# Editing a minibinder against an Activator of Hsp90 ATPase homolog 1-like protein

The target is an Activator of Hsp90 ATPase homolog 1-like protein.

Target sequence: MGAARALELRAVTVDGLVEVVPYVDGRSLVDVVGRFESARGYSPAGAYGGLVPAFFRYGDAAHQWYGRGRVPAGGRAWVLACDCHEAGCWPFEVAVDADTTTVTWRDLTQPFRPEWDYSALGPFTFDRAQYDDAVRAVAHLFG

Starting binder: GAELTERIRRRVVRELGDRLLARLADKLFRSARRHGRSPFEMVERFAAGEAWNPEDMREIARVLRRVVREEA

A model of the two together, with the target as the first chain:
């Protein structure tokens, strides 16, 4: 297994709304996923934005970063939202495996295109303490 | 067709009282077509709870149903 990656969750304002965008090793996940999709001829490619806290009124949002949210259920999380701002419209979905030392995003999926194959893109493994710090830094935005 | 959907989108956007919701509805309609999906079906699914914010989606769905009925 390679070295753990670094996660940052960056709050940016787009069209008057705050979006929380994951950056992995300094690269926007929107760009990473979008370029991967484009290279494979998947269409539409890169139709994502960050998560929009203003539209997250369902329970403890911090739990979803650890696969313990209500939507999606089953140990999964939406780490990108549709560029329309409603995550469920076109989410980027991962399975989250968290233990005391690491968090791993695996089984990367566009749920509306199950035939799109992301196996060459992931998994992404993060140091647990660093992941926790990243989530804590934006927790106040999600209420 | 496409012309009816566009007319419905414009009315829904205009008739939602909350500017944030109007903007969400507009983007949703445009994104649904970009993804090859029916915006009507998507709004109904989200209002039924397949979204992070089903209350906002129920409000959009309410206005959409009225507009569709009136355009019939």
């Amino acid at each position: 297994m390679g070295a753990a990656r670094a996660l940052e969750l960056r709050a940016v304002t787009v069209d008057g709304l705050v979006e929380v965008v994951p950056y992995v090793d300094g690269r926007s996940l929107v760009d990473v996923v979008g370029r991967f999709e484009s290279a494979r001829g998947y269409s539409p490619a890169g139709a994502y934005g960050g998560l929009v806290p203003a539209f997250f009124r369902y329970g403890d949002a911090a739990h979803q970063w650890y696969g313990r949210g209500r939507v999606p259920a089953g140990g999964r999380a939406w780490v990108l939202a549709c560029d329309c701002h409603e995550a469920g419209c076109w989410p980027f979905e991962v399975a989250v495996d968290a233990d005391t030392t690491t968090v791993t995003w695996r089984d990367l999926t566009q749920p509306f295109r199950p035939e799109w194959d992301y196996s060459a893109l992931g998994p992404f493994t993060f140091d647990r303490a660093q992941y926790d710090d990243a989530v804590r830094a934006v927790a106040h935005l999600f209420g | 067709g496409a012309e009816l959907t566009e007319r419905i989108r414009r009315r829904v956007v205009r008739e939602l009282g909350d500017r944030l919701l109007a903007r969400l509805a507009d983007k949703l309609f445009r994104s649904a077509r970009r993804h090859g999906r029916s915006p009507f079906e998507m709004v109904e699914r989200f209002a039924a709870g397949e979204a992070w914010n089903p209350e906002d989606m129920r409000e959009i769905a309410r206005v959409l149903r009225r507009v569709v009925r009136e355009e019939a």

Every structure and outcome described here is a computed prediction, and none has been measured.

Design 1. K27R changes a lysine in the binder's second helix that forms a salt bridge with target Asp15 and rests against Cys84 and His85. Predicted affinity is essentially unchanged, so the starting binder remains the parent. Arginine keeps these contacts and adds a hydrogen bond to the backbone of target Asp83, suggesting that either long, positive side chain serves here.

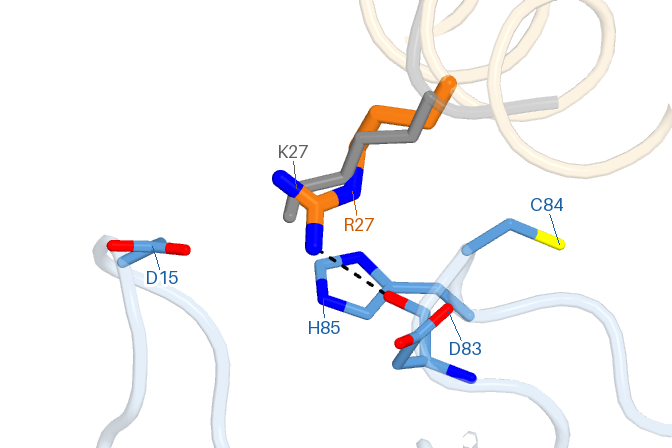
K27R beside target Asp15, Asp83, Cys84 and His85, with the old side chain gray, the new one orange and target residues blue. Throughout, dashed lines are the polar contacts of just the one model drawn; the discussion ignores those that don't recur across predictions.

Design 2. R23L replaces a second-helix arginine that lies against target Asp15. The design is predicted to bind more weakly and is set aside. No reliable complex emerges, but leucine probably forfeits an attraction to the negative aspartate.

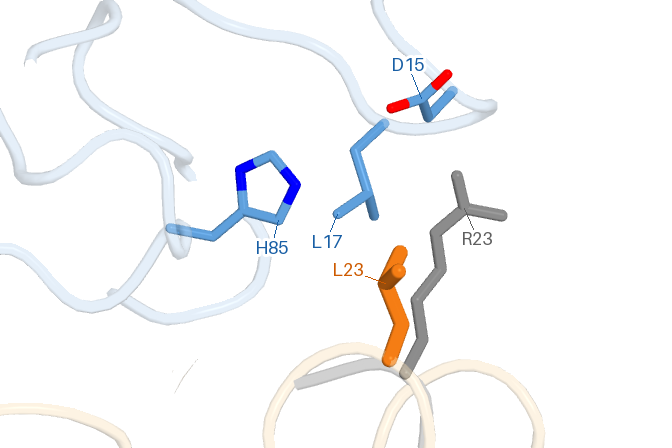
R23L laid onto the parent's pose, near target Asp15, Leu17 and His85.

Design 3. N53Y alters the loop before the binder's fourth helix, where Asn53 touches target Phe55 and Arg57. The modelled interaction gets weaker, and the parent stays. The binder's placement is uncertain; a bulky ring may fit poorly where the small amide sits.

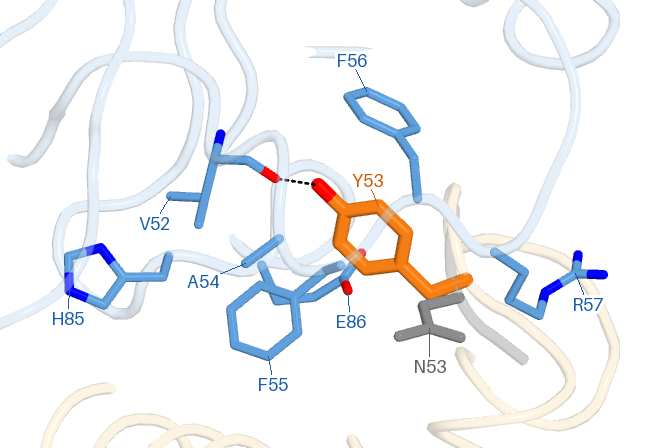
N53Y among target residues including Phe55, Phe56, Arg57 and Glu86.

Design 4. R23P puts proline in place of the helical arginine next to target Asp15. Predicted affinity decreases, and the edit is dropped. Its contacts cannot be assigned. Like leucine, proline removes a possibly useful charge, and it may also distort the helix.

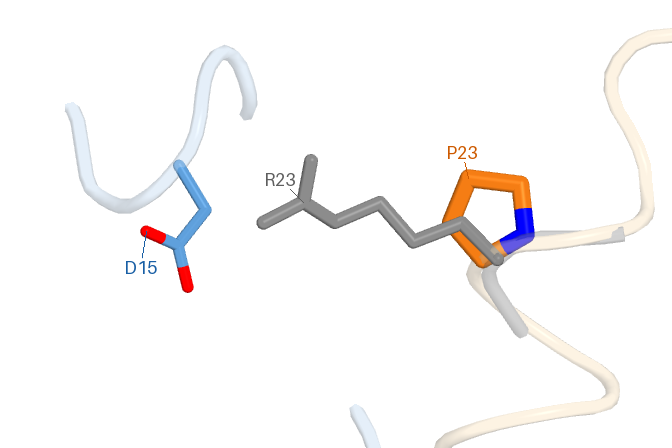
R23P superimposed on the parent's pose, with target Asp15.

Design 5. L20I exchanges a second-helix leucine, in contact with target Phe55, for its isomer. This design comes out behind the parent in the prediction, with no dependable binding geometry. Both residues are hydrophobic, so shape or leucine's greater preference for helices may matter.

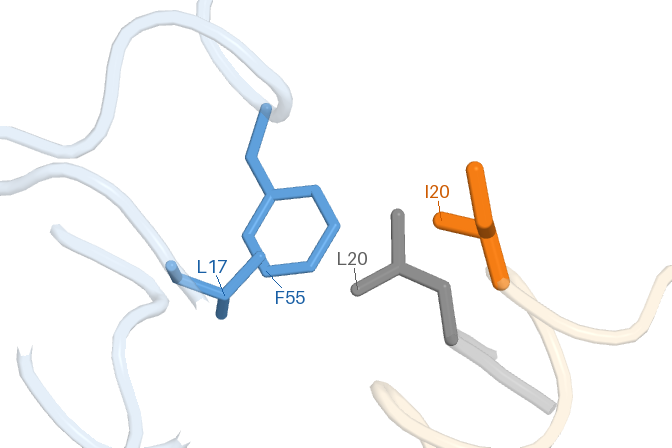
L20I with target Leu17 and Phe55.

Design 6. N53D gives a negative charge to the binder loop residue beside target Phe55 and Arg57. The result is a predicted loss, and Asn53 is retained. The complex is too uncertain to interpret, but aspartate is close to asparagine in size, which suggests that the neutral amide itself is useful.

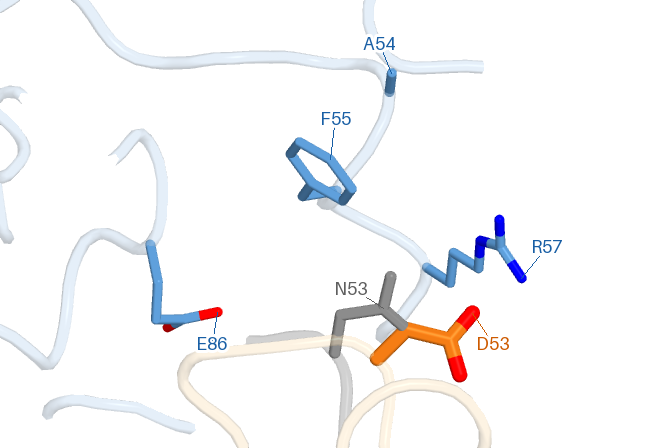
N53D placed on the parent's pose, near target Ala54, Phe55, Arg57 and Glu86.

Design 7. L20Y introduces an aromatic ring where binder Leu20 meets target Phe55. Binding is predicted to weaken, so leucine stays. No trustworthy arrangement is found. Tyrosine, like isoleucine, may have a less suitable shape or support the helix less well.

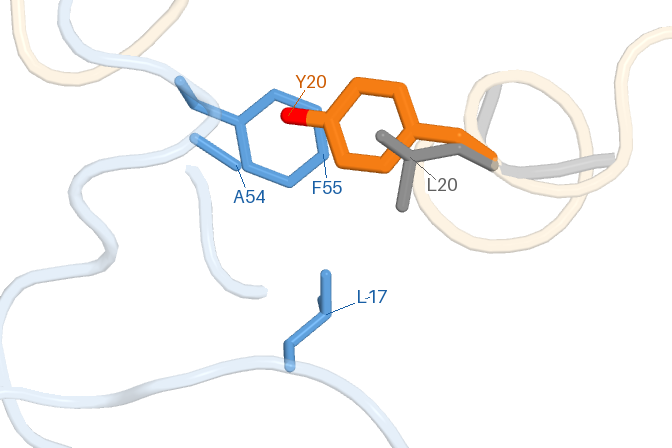
L20Y overlaid on the parent's pose, with target Leu17, Ala54 and Phe55.

Design 8. E50V replaces a binder loop glutamate that only grazes target Trp78 and Gly88. Predicted affinity falls, and the parent is kept. The variant has no well-defined placement, and such faint original contacts do not explain the loss. Valine may alter the loop's preferred shape.

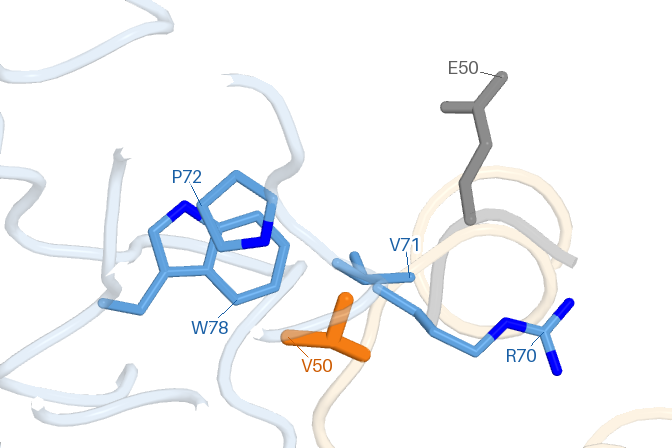
E50V laid onto the parent's pose, near target Arg70, Val71, Pro72 and Trp78.

Design 9. R37Q edits the loop between the binder's second and third helices, where Arg37 hydrogen-bonds to the backbone of target Cys89 and leans on Phe112. The modelled interaction weakens, and the edit is discarded. The new contacts are unresolved, though the shorter, neutral glutamine plausibly cannot engage both partners.

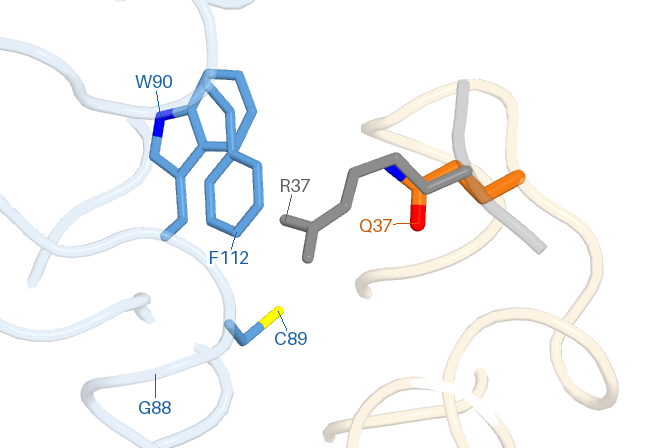
R37Q with target Gly88, Cys89, Trp90 and Phe112.

Design 10. F46L substitutes leucine for a third-helix phenylalanine that sits against target Glu86, Gly88 and Cys89. The design is predicted to bind far more tightly and becomes the parent. Leucine touches the same residues, but contacts shift elsewhere. The backbone of binder Ala51 now hydrogen-bonds to target Tyr58, that of binder Trp52 bonds to the backbone of target Arg57, and binder Arg45 reaches target Phe112. Binder Leu20 leaves target Phe55, and binder Asp56 loses its salt bridge to target Arg57. The smaller side chain probably lets the neighboring binder loop settle more snugly.

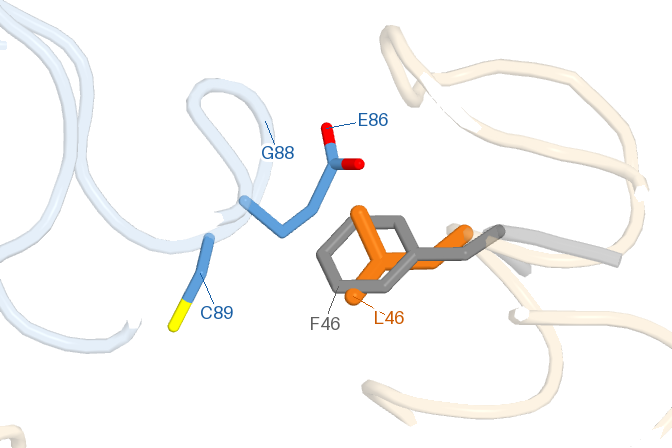
F46L with target Glu86, Gly88 and Cys89.

Design 11. L24M, made on the F46L parent, changes a second-helix leucine that contacts target Phe55. The prediction is about level, and the parent stands. Methionine still meets Phe55, while binder Lys27 trades packing for a hydrogen bond with target His85 and binder Leu28 leaves target Cys89. Either hydrophobic side chain appears adequate.

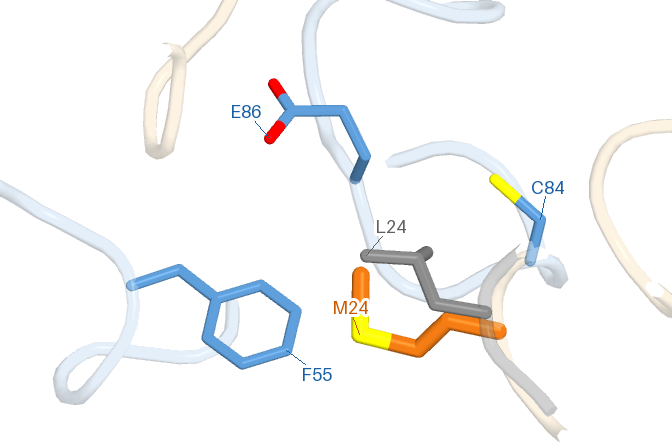
L24M with target Phe55, Cys84 and Glu86.

Design 12. R45K shortens the positive third-helix residue that rests on target Phe112. A predicted loss follows, so arginine is kept. Lysine scarcely reaches Phe112, and binder Ala51 loses its hydrogen bond to target Tyr58, although binder Leu20 and Asp56 recover their earlier contacts. Arginine's flat guanidinium group may suit the aromatic ring better than lysine's amine does.

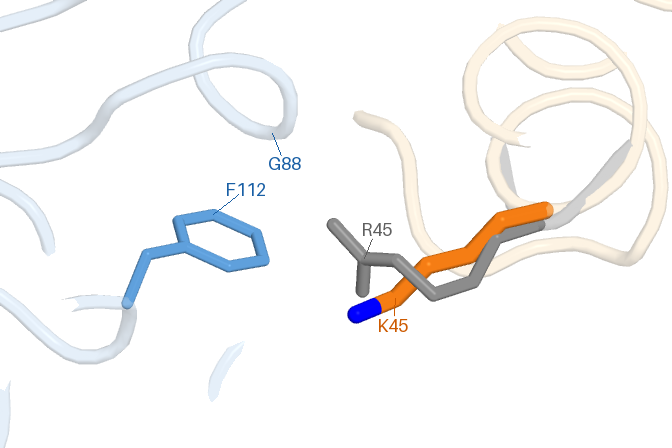
R45K with target Gly88 and Phe112.

Design 13. N53I returns to binder Asn53, which in this parent touches target Phe55, packs against and hydrogen-bonds to Arg57, and bonds through its own backbone to Glu86. Predicted affinity decreases sharply, and the edit is rejected. The binder cannot be placed reliably. Isoleucine has no side-chain hydrogen bonding, and its branch near the backbone may strain the loop.

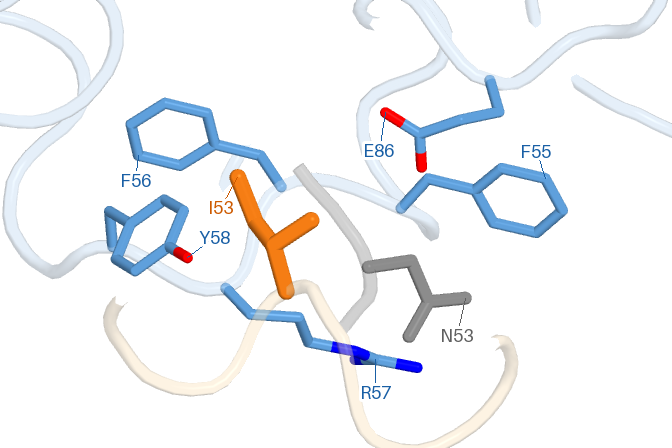
N53I set onto the parent's pose, with target Phe55, Phe56, Arg57, Tyr58 and Glu86.

Design 14. N53V puts a smaller branched residue at the same site by target Phe55, Arg57 and Glu86. It comes out far behind the parent in the prediction. The binder shifts, and valine makes no consistent target contact. Binder Leu20, Arg23 and Leu24 gain contacts, but binder His35 loses target Trp90 and Arg113, and binder Leu28 loses target Cys89. Together, the substitutions here suggest that both asparagine's shape and its amide matter.

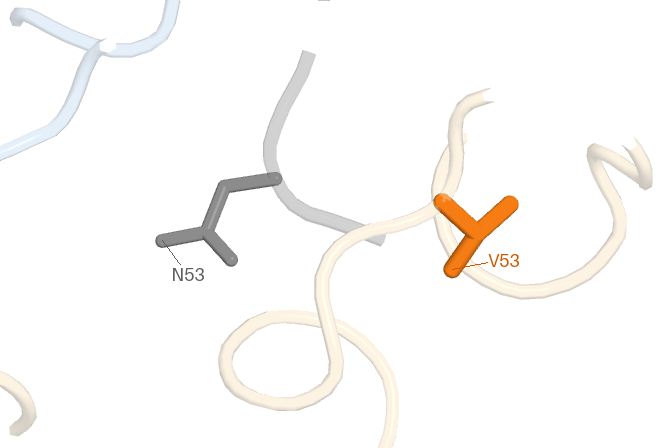
N53V with the parent laid onto the new pose and no target residue near enough to draw.

Design 15. A51G removes the methyl group from a binder loop residue that touches target Glu86 and hydrogen-bonds through its backbone to Tyr58. The modelled interaction gets stronger, making F46L+A51G the parent. Glycine itself only brushes the target. Binder Asp56 regains its salt bridge to target Arg57 and binder Met57 meets target Glu86, while binder Leu28 and Arg45 lose contacts. Glycine's small size and backbone freedom may help seat the following helix.

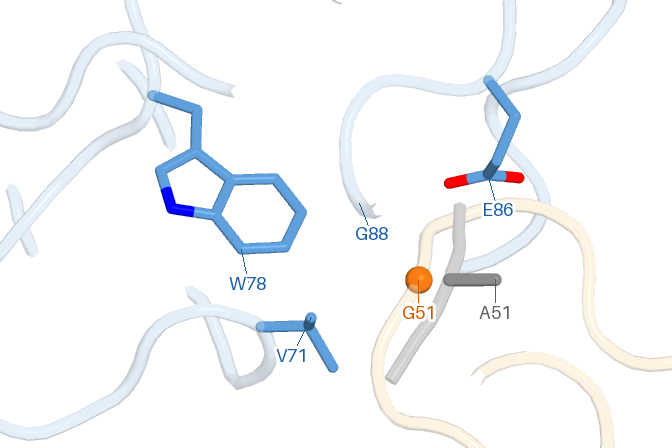
A51G with target Val71, Trp78, Glu86 and Gly88.

Design 16. G51V adds a branched side chain where binder Gly51 skims target Tyr58, Val71, Trp78, Glu86 and Gly88. The design is predicted to bind much more weakly, and glycine stays. Valine restores the contacts alanine makes, and binder Arg45 and Leu46 gain packing. However, binder Arg37 loses target Cys89 and Phe112, and binder His35 loses its backbone hydrogen bond to target Arg113. Bulk in one binder loop may pull the other away from the target.

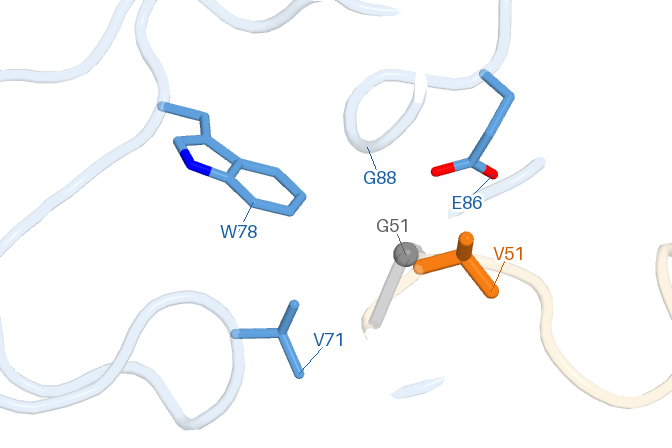
G51V with target Val71, Trp78, Glu86 and Gly88.

The best design overall is F46L+A51G, which is predicted to bind far more tightly than the starting binder and has a confidently modelled interface.

Final binder: GAELTERIRRRVVRELGDRLLARLADKLFRSARRHGRSPFEMVERLAAGEGWNPEDMREIARVLRRVVREEA

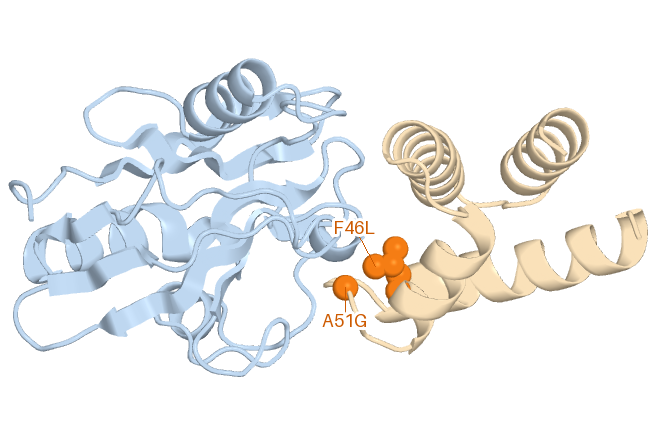
The final complex, with the target pale blue, the binder pale orange and the F46L+A51G positions marked by orange spheres.

The predictions favor a binder that fits closely against the target's loops. Binder Trp52 nestles among target Leu51, Phe56, Gln64, Val71, Trp78 and Ala87, while binder Arg34 and Asp56 form salt bridges with target Asp83 and Arg57, respectively. These binder positions are not edited, so their importance is inferred from contacts alone.

Among the edited binder positions, the predictions favor leucine over phenylalanine at 46, facing target Glu86 and Gly88, along with glycine at 51 and asparagine at 53. They favor positive residues at 23 and 27 near target Asp15, and arginine at 37 to reach target Cys89 and Phe112. Position 24 accepts leucine or methionine. Binder Leu20, Arg45 and Glu50 fare better than their tested replacements, although they are not prominent in the final interface. The changes to avoid, by these predictions, are uncharged replacements for binder Arg23 or Arg37 and, above all, hydrophobic side chains that branch near the backbone on either side of binder Trp52.